Q: What is the target, and where does the binder sit?

A: It is a Roseburia protein containing an RNA polymerase sigma-70 region 2 domain, and the sequence may be just one domain of it. The binder, a nanobody, lies across a helical surface that mixes hydrophobic and polar side chains.

Q: These are the starting sequences, each numbered sequentially rather than by an antibody scheme.

Target: MDKHEFEQFVTEHGKDILRFCRMNAGSTERGNELYQDTMVKLLEKQKKLDAAQNIKSYAMQTAILLWKARKIRRRNRHF

Nanobody: EVQLVESGGGLVQAGGSLRLSCVASGITLSSVLMAWYRQPPGNERDWVATIVGSTTRYADSVKGRFTVSRDNAKNTLYLQMNSLEPEDTATYYCWDYTNGIWGQGTLVTVSS

The predicted pose of the binder on its target:
């Protein structure tokens, strides 16, 4: 996916992904941070992504995986 | 209506510093994911940095040299650029990642 396609993707779908992140994280603050890390992960993989793929679904799956990893790290730090 | 206005660009010698500003209206910057992007002459826009809340992320090419910050009282986003290199020459934009809104850009030229 080229940079223009990525920018269009964010413009078109960013609000939905943010809303999804906030719902999964259970708070606005944690959801905003999850959205940031989700979008940075997509930026890192941008050249490997195909604009014909369902990138919105990929973004939401990425958010779920990042959130699960944070929950595991949080549990391991709290006894 | 959401508007973003960048300023602070100019001509600077390599090794120099600049601070860019992005004044926002129609949104509260503390509640949204904001980014700095840059577009070198004749090229596509490149991601520079993001900020949400107190959490920041940087592209590898600027890490350690650039710092993003926000003044909530002035609803203004800043990009402090240190140790500038000619490769940093670009038009710099602030971008609202939530609403998909771009500012108009401010030109930074770094001479060798």
């Amino acid at each position: 996916m080229d940079k223009h396609e990525f920018e269009q993707f964010v413009t078109e779908h960013g609000k939905d992904i943010l809303r999804f992140c906030r719902m999964n994280a259970g708070s606005t603050e944690r959801g905003n941070e999850l959205y940031q890390d989700t979008m940075v992960k997509l930026l890192e993989k941008q050249k490997k992504l195909d604009a014909a793929q369902n990138i919105k679904s990929y973004a939401m799956q990425t958010a779920i995986l990042l959130w699960k990893a944070r929950k595991i790290r949080r549990r391991n730090r709290h006894f | 209506e959401v508007q973003l206005v960048e300023s602070g660009g100019g001509l600077v010698q390599a090794g120099g510093s600049l601070r860019l500003s992005c004044v926002a209206s129609g949104i509260t910057l503390s509640s949204v994911l904001m980014a700095w992007y840059r577009q070198p002459p004749g090229n596509e826009r490149d991601w520079v940095a993001t900020i949400v809340g107190s959490t920041t992320r940087y592209a590898d090419s600027v890490k350690g040299r650039f710092t993003v910050s926000r003044d909530n009282a002035k609803n203004t986003l800043y990009l402090q650029m240190n140790s500038l290199e000619p490769e940093d020459t670009a038009t710099y934009y602030c971008w609202d990642y939530t609403n998909g809104i771009w500012g108009q850009g401010t030109l930074v030229t770094v001479s060798s």

What kind of evidence is there?

A: All structures and outcomes here are computed, and none has been checked by experiment. Each step changes the nanobody and is compared with the best design so far, initially the starting one.

Q: What happens with serine in place of Thr50, in CDR2?

A: Predicted binding is reduced. Thr50 hydrogen-bonds to the target's Gln36, with one bond involving backbone, while the variant has no reliable placement. Serine keeps the hydroxyl, so the missing methyl may matter for filling space or orienting it.

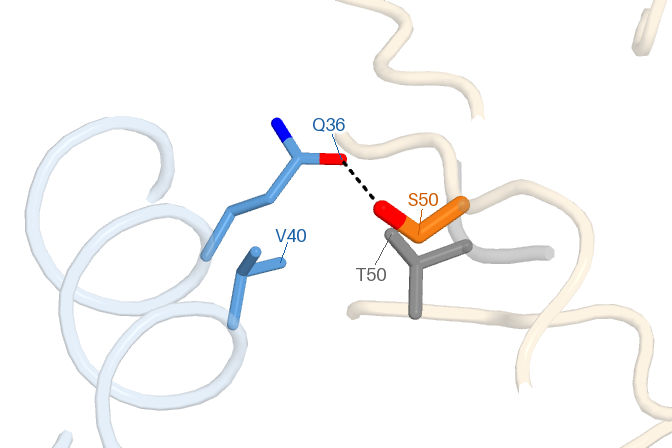
Serine in place of Thr50 near Gln36 and Val40, with the old side chain gray, the new one orange and target residues blue. The close-ups each come from a single predicted structure, whose polar contacts are dashed; a bond that most other predictions lack is treated as absent in the text.

Q: And threonine in place of Ile51, next door?

A: The predicted effect is neutral. Either residue only grazes the target's Gln36, which probably explains the indifference. The starting design stays.

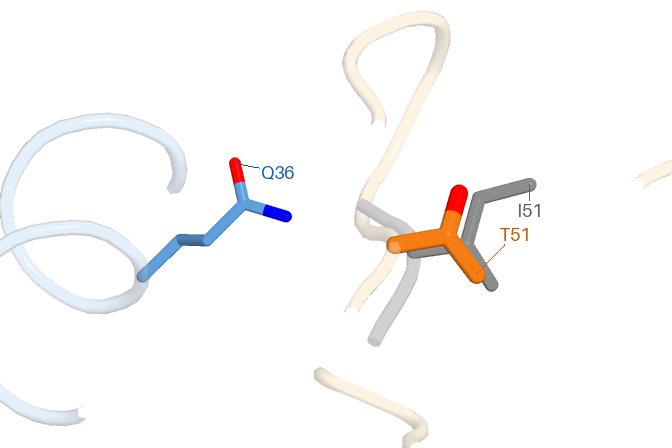
Threonine in place of Ile51, beside the target's Gln36.

Q: What about leucine in place of Thr56, also in CDR2?

A: The modelled interaction gets much weaker. Thr56 only brushes the target's Gln36, and the variant cannot be placed with confidence. So marginal a contact does not explain the loss.

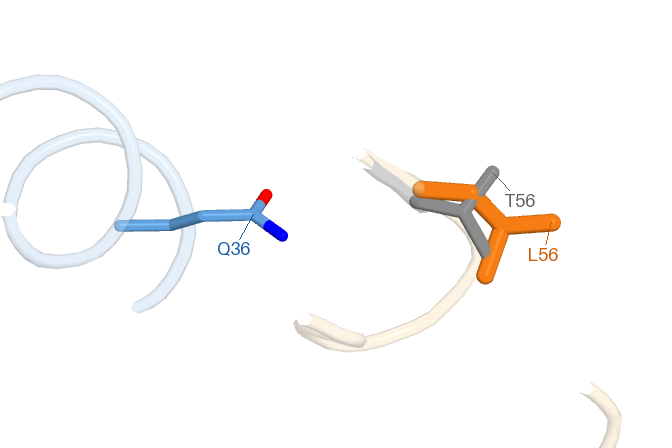
Leucine in place of Thr56 near the target's Gln36, overlaid on the earlier design's pose.

Q: In CDR1, what does threonine in place of Ser31 do?

A: It is predicted to impair binding. Ser31 is just within reach of the target's Arg22 and Asn32, and the variant's position is uncertain. Branching might disturb the loop, but the contacts give no clear cause.

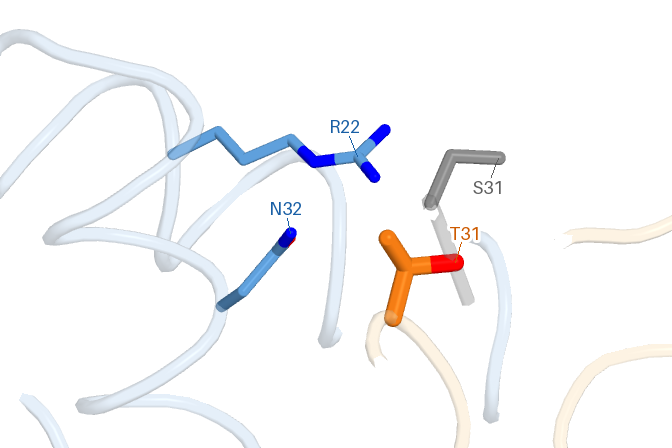
Threonine in place of Ser31, with the target's Arg22 and Asn32.

Q: Suppose threonine in place of Leu33 in CDR1, glutamine in place of Thr55 in CDR2 and serine in place of Gly100 in CDR3 come together?

A: Predicted binding is sharply reduced, with no dependable pose. Leu33 rests against the target's Tyr35 and Gln36, Thr55 hydrogen-bonds to Glu33 and Gln36, and Gly100 skims Thr11. Shrinking the leucine could cost hydrophobic packing, but no single replacement can be blamed.

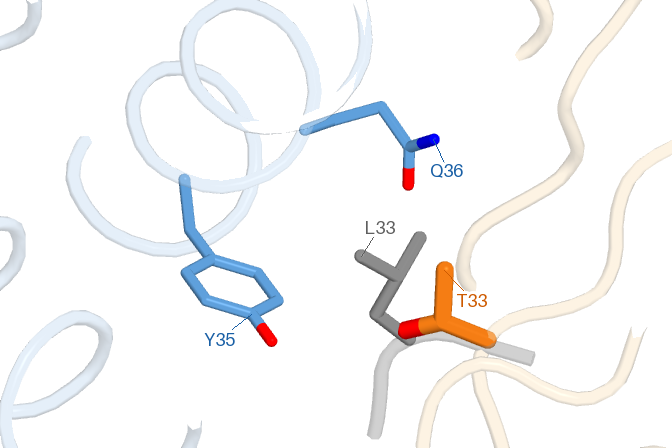
Threonine in place of Leu33, with the target's Tyr35 and Gln36.

Q: How about isoleucine in place of Ser31, serine in place of Thr55 and tyrosine in place of Thr56?

A: The predicted effect is negative, and the variant's placement is doubtful. Two peripheral residues gain bulk, while Thr55, with its bonds to the target's Glu33 and Gln36, loses a methyl. Positions 31 and 56 have each fared poorly when changed alone, so either might contribute.

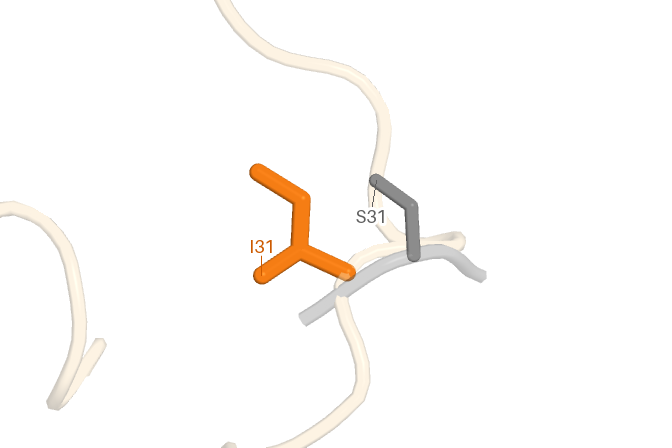
Isoleucine in place of Ser31, overlaid on the earlier design's pose, with no target residue near enough to draw.

Q: What follows from glutamate in place of Ile51, plus glycine in place of Tyr97 and valine in place of Thr98 in CDR3?

A: The combination is predicted to be strongly deleterious, and no trustworthy pose emerges. Tyr97 lies against the target's Val10 and Met39, Thr98 meets Leu18, and Ile51 hardly participates. Removing an entire ring from a hydrophobic contact is a plausible cause, though it is not isolated here.

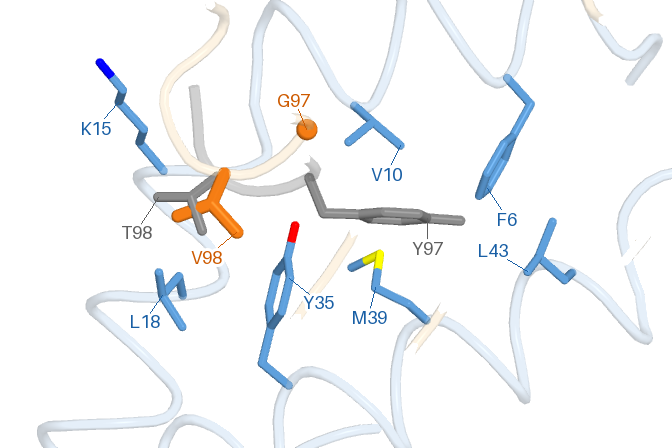
Glycine in place of Tyr97 and valine in place of Thr98, with target residues including Val10, Leu18 and Met39.

Q: And glutamate in place of Leu33, with arginine in place of Trp95 and phenylalanine in place of Tyr97 in CDR3?

A: The modelled interaction becomes far weaker, without a credible placement. Leu33 normally leans on the target's Tyr35 and Gln36, Trp95 on Glu7 and Val10, and Tyr97 on Val10 and Met39. Burying two new charges could be costly, but the three effects cannot be separated.

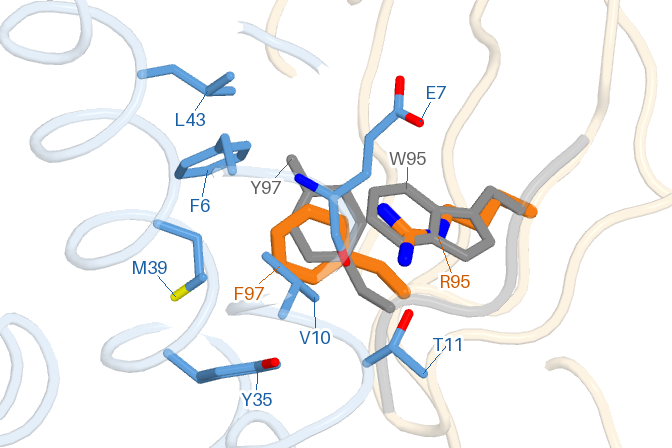
Phenylalanine in place of Tyr97 and arginine in place of Trp95, overlaid on the earlier pose near the target's Glu7, Val10 and Met39.

Q: What does phenylalanine in place of Gly100 do?

A: It is predicted to impair binding severely. Gly100 makes only glancing contact with the target's Thr11, and the variant has no convincing pose. There may be no room for a ring, or the loop may need glycine's backbone freedom.

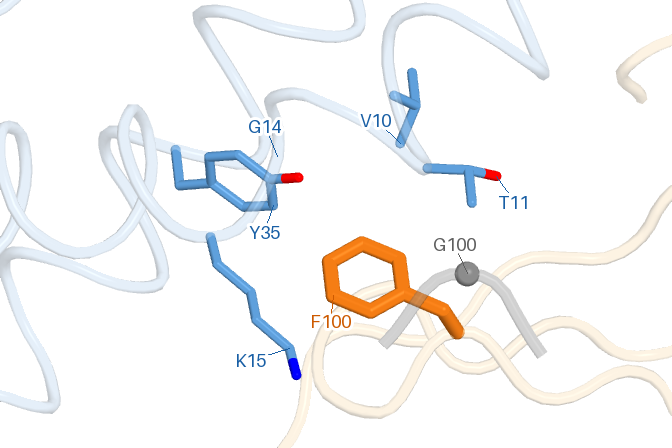
Phenylalanine in place of Gly100, near the target's Thr11, Gly14 and Lys15.

Q: Back in CDR2, what about tyrosine in place of Thr50?

A: The predicted effect is strongly negative. No reliable arrangement succeeds the one in which Thr50 bonds to the target's Gln36. With both serine and tyrosine faring worse, this spot seems to need threonine's size and shape as well as a hydroxyl.

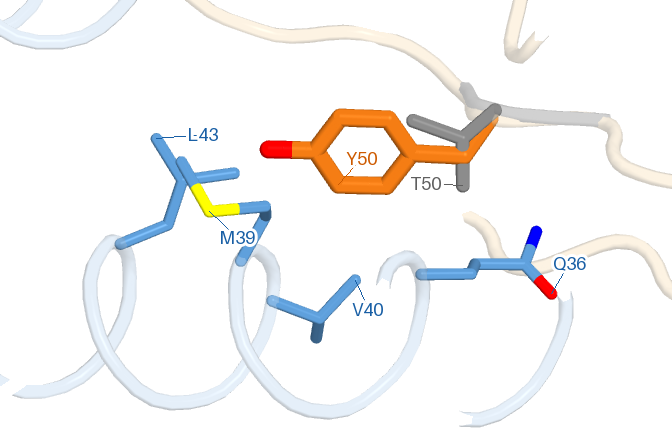
Tyrosine in place of Thr50, overlaid on the earlier pose near the target's Gln36, Met39, Val40 and Leu43.

Q: And alanine in place of Leu33?

A: Predicted binding is greatly reduced, and the pose is uncertain. Alanine is probably too short to reproduce leucine's contact with the target's Tyr35 and Gln36. The starting sequence remains the best design so far.

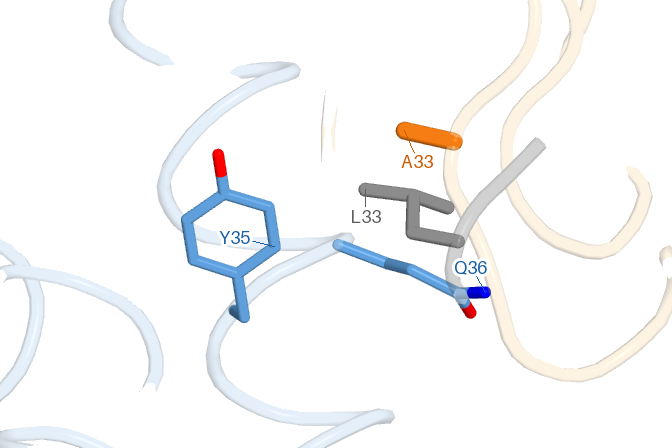
Alanine in place of Leu33, with the target's Tyr35 and Gln36.

Q: What about phenylalanine in place of Tyr97, by itself?

A: Predicted binding is greatly improved, making this the best design so far. The ring keeps its contacts with the target's Val10 and Met39, adds Phe6 and Leu43, and the backbone hydrogen bond to Tyr35 survives. The nanobody's framework Arg45 gains a backbone bond to Lys3, while its Thr98 loses touch with Leu18.

Tyrosine's hydroxyl probably suits this oily pocket poorly. The earlier combination containing Phe97 therefore likely suffers from its other replacements.

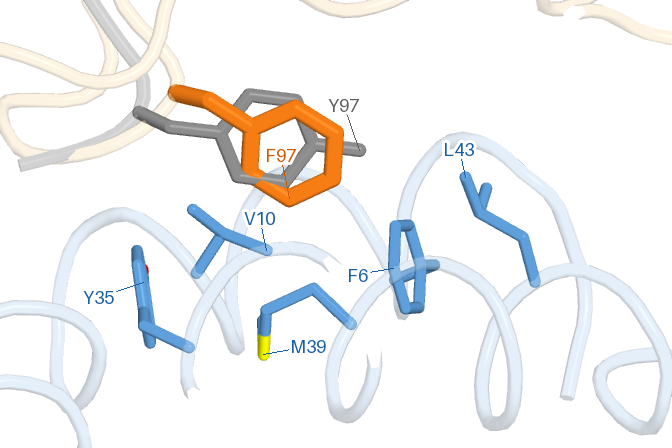
Phenylalanine in place of Tyr97, among the target's Phe6, Val10, Tyr35, Met39 and Leu43.

Q: With Phe97 carried forward, what does tyrosine in place of Val52 in CDR2 do?

A: Predicted binding is essentially unchanged. Valine touches the target's Asn32 and Gln36; tyrosine also reaches Leu18 and Tyr35 and hydrogen-bonds to Arg22 and Asn32. The nanobody's Trp102 gains a bond to Glu7, but Thr55 loses its bond to Glu33, and Phe97 its bond to Tyr35. Gains and losses may cancel, and Val52 stays.

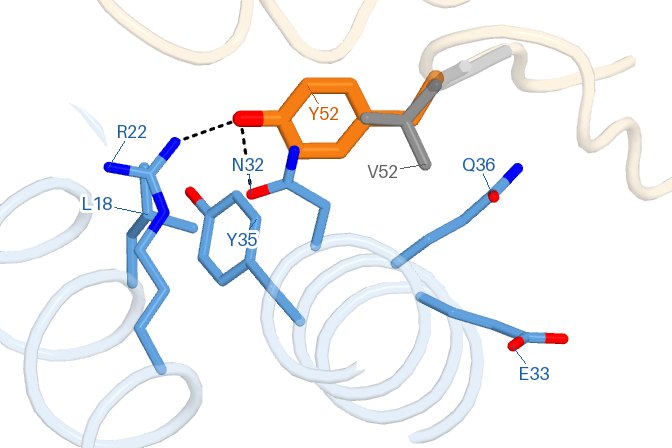
Tyrosine in place of Val52, with target residues including Leu18, Arg22, Asn32 and Tyr35.

Q: What about tryptophan in place of Val52, arginine in place of Thr55 and methionine in place of Phe97?

A: Together they are predicted to be beneficial, and all three enter the best design so far. Trp52 gives up the target's Gln36 but covers Leu18, Asn32 and Tyr35. Arg55 trades a hydrogen bond to Glu33 for packing against Glu33 and Gln36 and a salt bridge to Asp37, though it nears the similarly charged Arg70. Flexible, nonpolar Met97 keeps the pocket contacts except Val10.

Elsewhere, the nanobody's Thr50 loses its backbone bond to Gln36 but touches Val40, and Asn99 settles against Lys15. This step alone cannot apportion the credit.

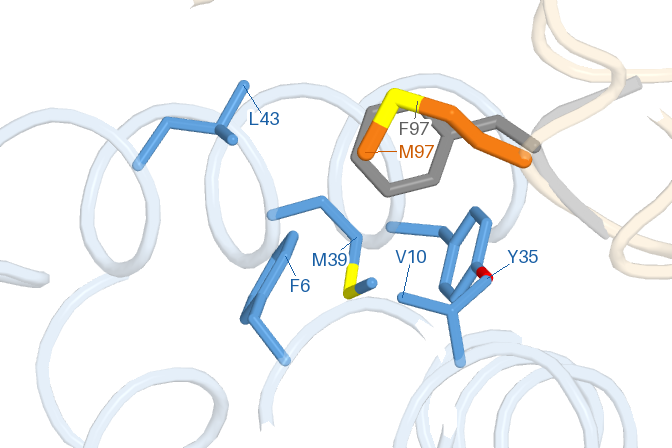
Methionine in place of Phe97, among the target's Phe6, Val10, Tyr35, Met39 and Leu43.

Q: From there, what happens with threonine in place of Trp52?

A: The modelled interaction gets weaker. Threonine touches only the target's Gln36, abandoning Leu18, Asn32 and Tyr35. The nanobody's Thr50 recovers its backbone bond to Gln36 but leaves Val40, and Arg55 stops packing against Gln36. The broad indole surface appears useful in this design.

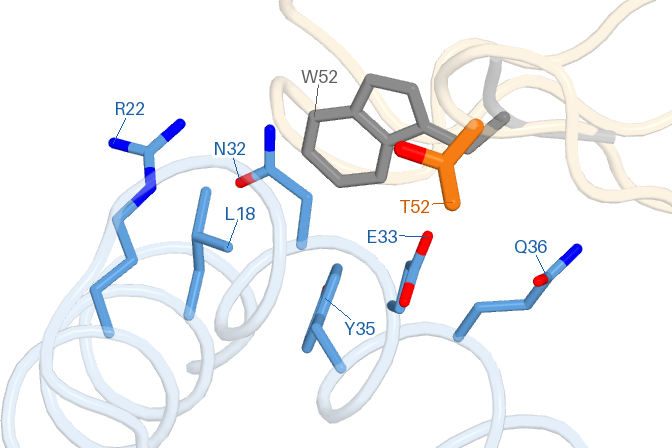
Threonine in place of Trp52, with target residues including Leu18, Asn32, Tyr35 and Gln36.

Q: And serine in place of Arg55?

A: It is predicted to be neutral, so Arg55 stays. Serine keeps only the backbone hydrogen bond to the target's Gln36, and the nanobody's Thr50 loses contact with Val40. The salt bridge to Asp37 thus seems dispensable, perhaps because repulsion from Arg70 offsets it.

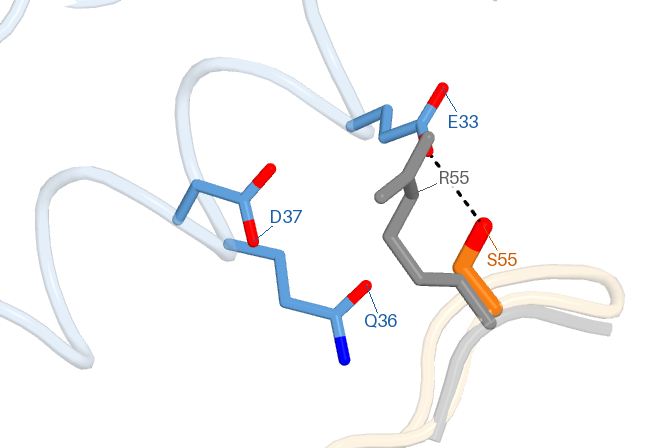
Serine in place of Arg55, with the target's Glu33, Gln36 and Asp37.

Q: What does phenylalanine in place of Leu33 do?

A: The predicted effect is large and negative. Both side chains touch the target's Tyr35, Gln36 and Met39, and the only contact lost is the packing of the nanobody's Asn99 against Lys15. That hardly explains the drop; the rigid ring may fit less well.

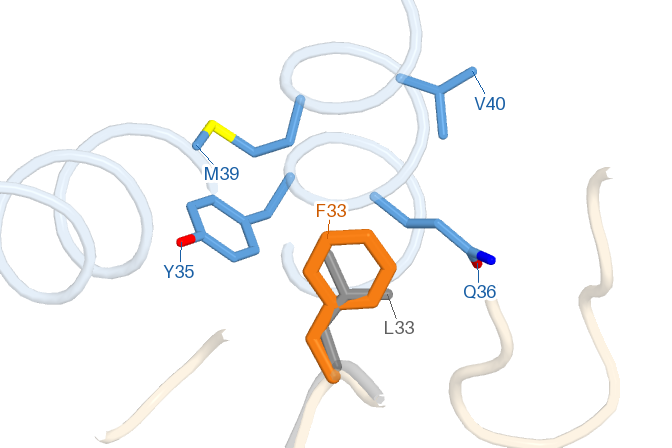
Phenylalanine in place of Leu33, with the target's Tyr35, Gln36, Met39 and Val40.

Q: How about glutamine in place of Trp52?

A: Predicted binding is much reduced. Glutamine meets the target's Asn32 and Gln36 but misses Leu18 and Tyr35. The nanobody's Arg55 swaps packing against Gln36 for a hydrogen bond, and Met97 loses Phe6. A polar amide seems a poor substitute for rings covering hydrophobic surface.

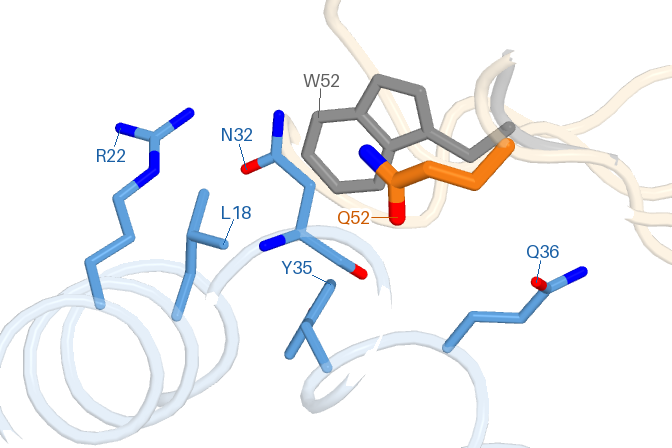
Glutamine in place of Trp52, with target residues including Leu18, Asn32, Tyr35 and Gln36.

Q: And glutamate in place of Trp52, lysine in place of Arg55 and asparagine in place of Thr56?

A: These are predicted to impair binding heavily. Glu52 touches the target's Asn32 and Gln36, with a backbone bond to the latter, but leaves Leu18 and Tyr35. Lys55 loses the Asp37 salt bridge while staying near Arg70, and Asn56 makes no lasting contact.

The nanobody's Arg57 gains a salt bridge to the target's Glu44, and Met97 reaches Val10, while Asn99 stops packing against Lys15. Losing tryptophan probably contributes, given the single replacements there.

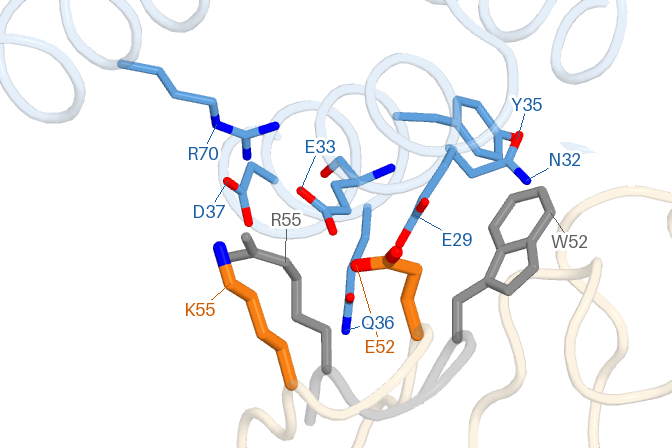
Glutamate in place of Trp52 and lysine in place of Arg55, with target residues including Asn32, Gln36, Asp37 and Arg70.

Q: Which design comes out best overall?

A: The one with Trp52, Arg55 and Met97. Its predicted binding is greatly improved over the start, and its interface is modelled with confidence.

Final sequence: EVQLVESGGGLVQAGGSLRLSCVASGITLSSVLMAWYRQPPGNERDWVATIWGSRTRYADSVKGRFTVSRDNAKNTLYLQMNSLEPEDTATYYCWDMTNGIWGQGTLVTVSS

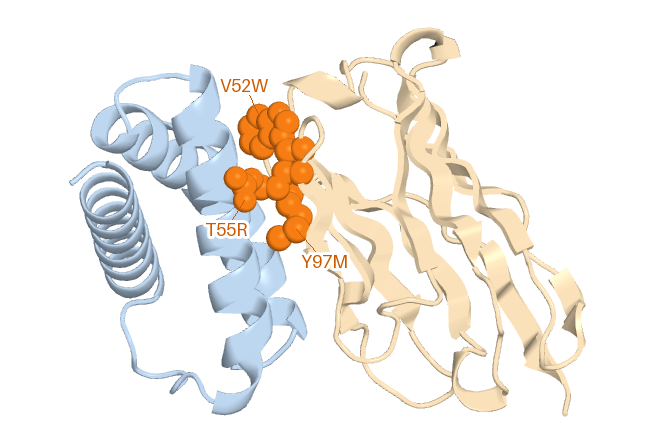
The final complex, with the target pale blue, the nanobody pale orange and side chains that differ from the start as orange spheres.

Q: What does this target want from a binder?

A: The predictions favor a nonpolar side chain at nanobody position 97, in the pocket formed by the target's Phe6, Val10, Met39 and Leu43. Phenylalanine gives the clearest gain, and methionine is compatible. They also favor tryptophan at 52 over Leu18 and Tyr35, although tyrosine covers that patch without net benefit. Leu33 and Thr50, around the target's Gln36, appear to need a close fit, since both smaller and larger residues fare worse. Position 55 accepts arginine or serine, each keeping the backbone bond to Gln36.

Other nanobody residues support the modelled interface without being tested individually: Trp47 against Val40 and Leu43, Trp95 against Phe6 and Val10, and salt bridges from Asp46 to Lys3 and Arg57 to Asp37.

The predictions argue against a tyrosine hydroxyl at 97, threonine or glutamine displacing Trp52, and added bulk at 31, 56 or 100, even though those three positions scarcely meet the target.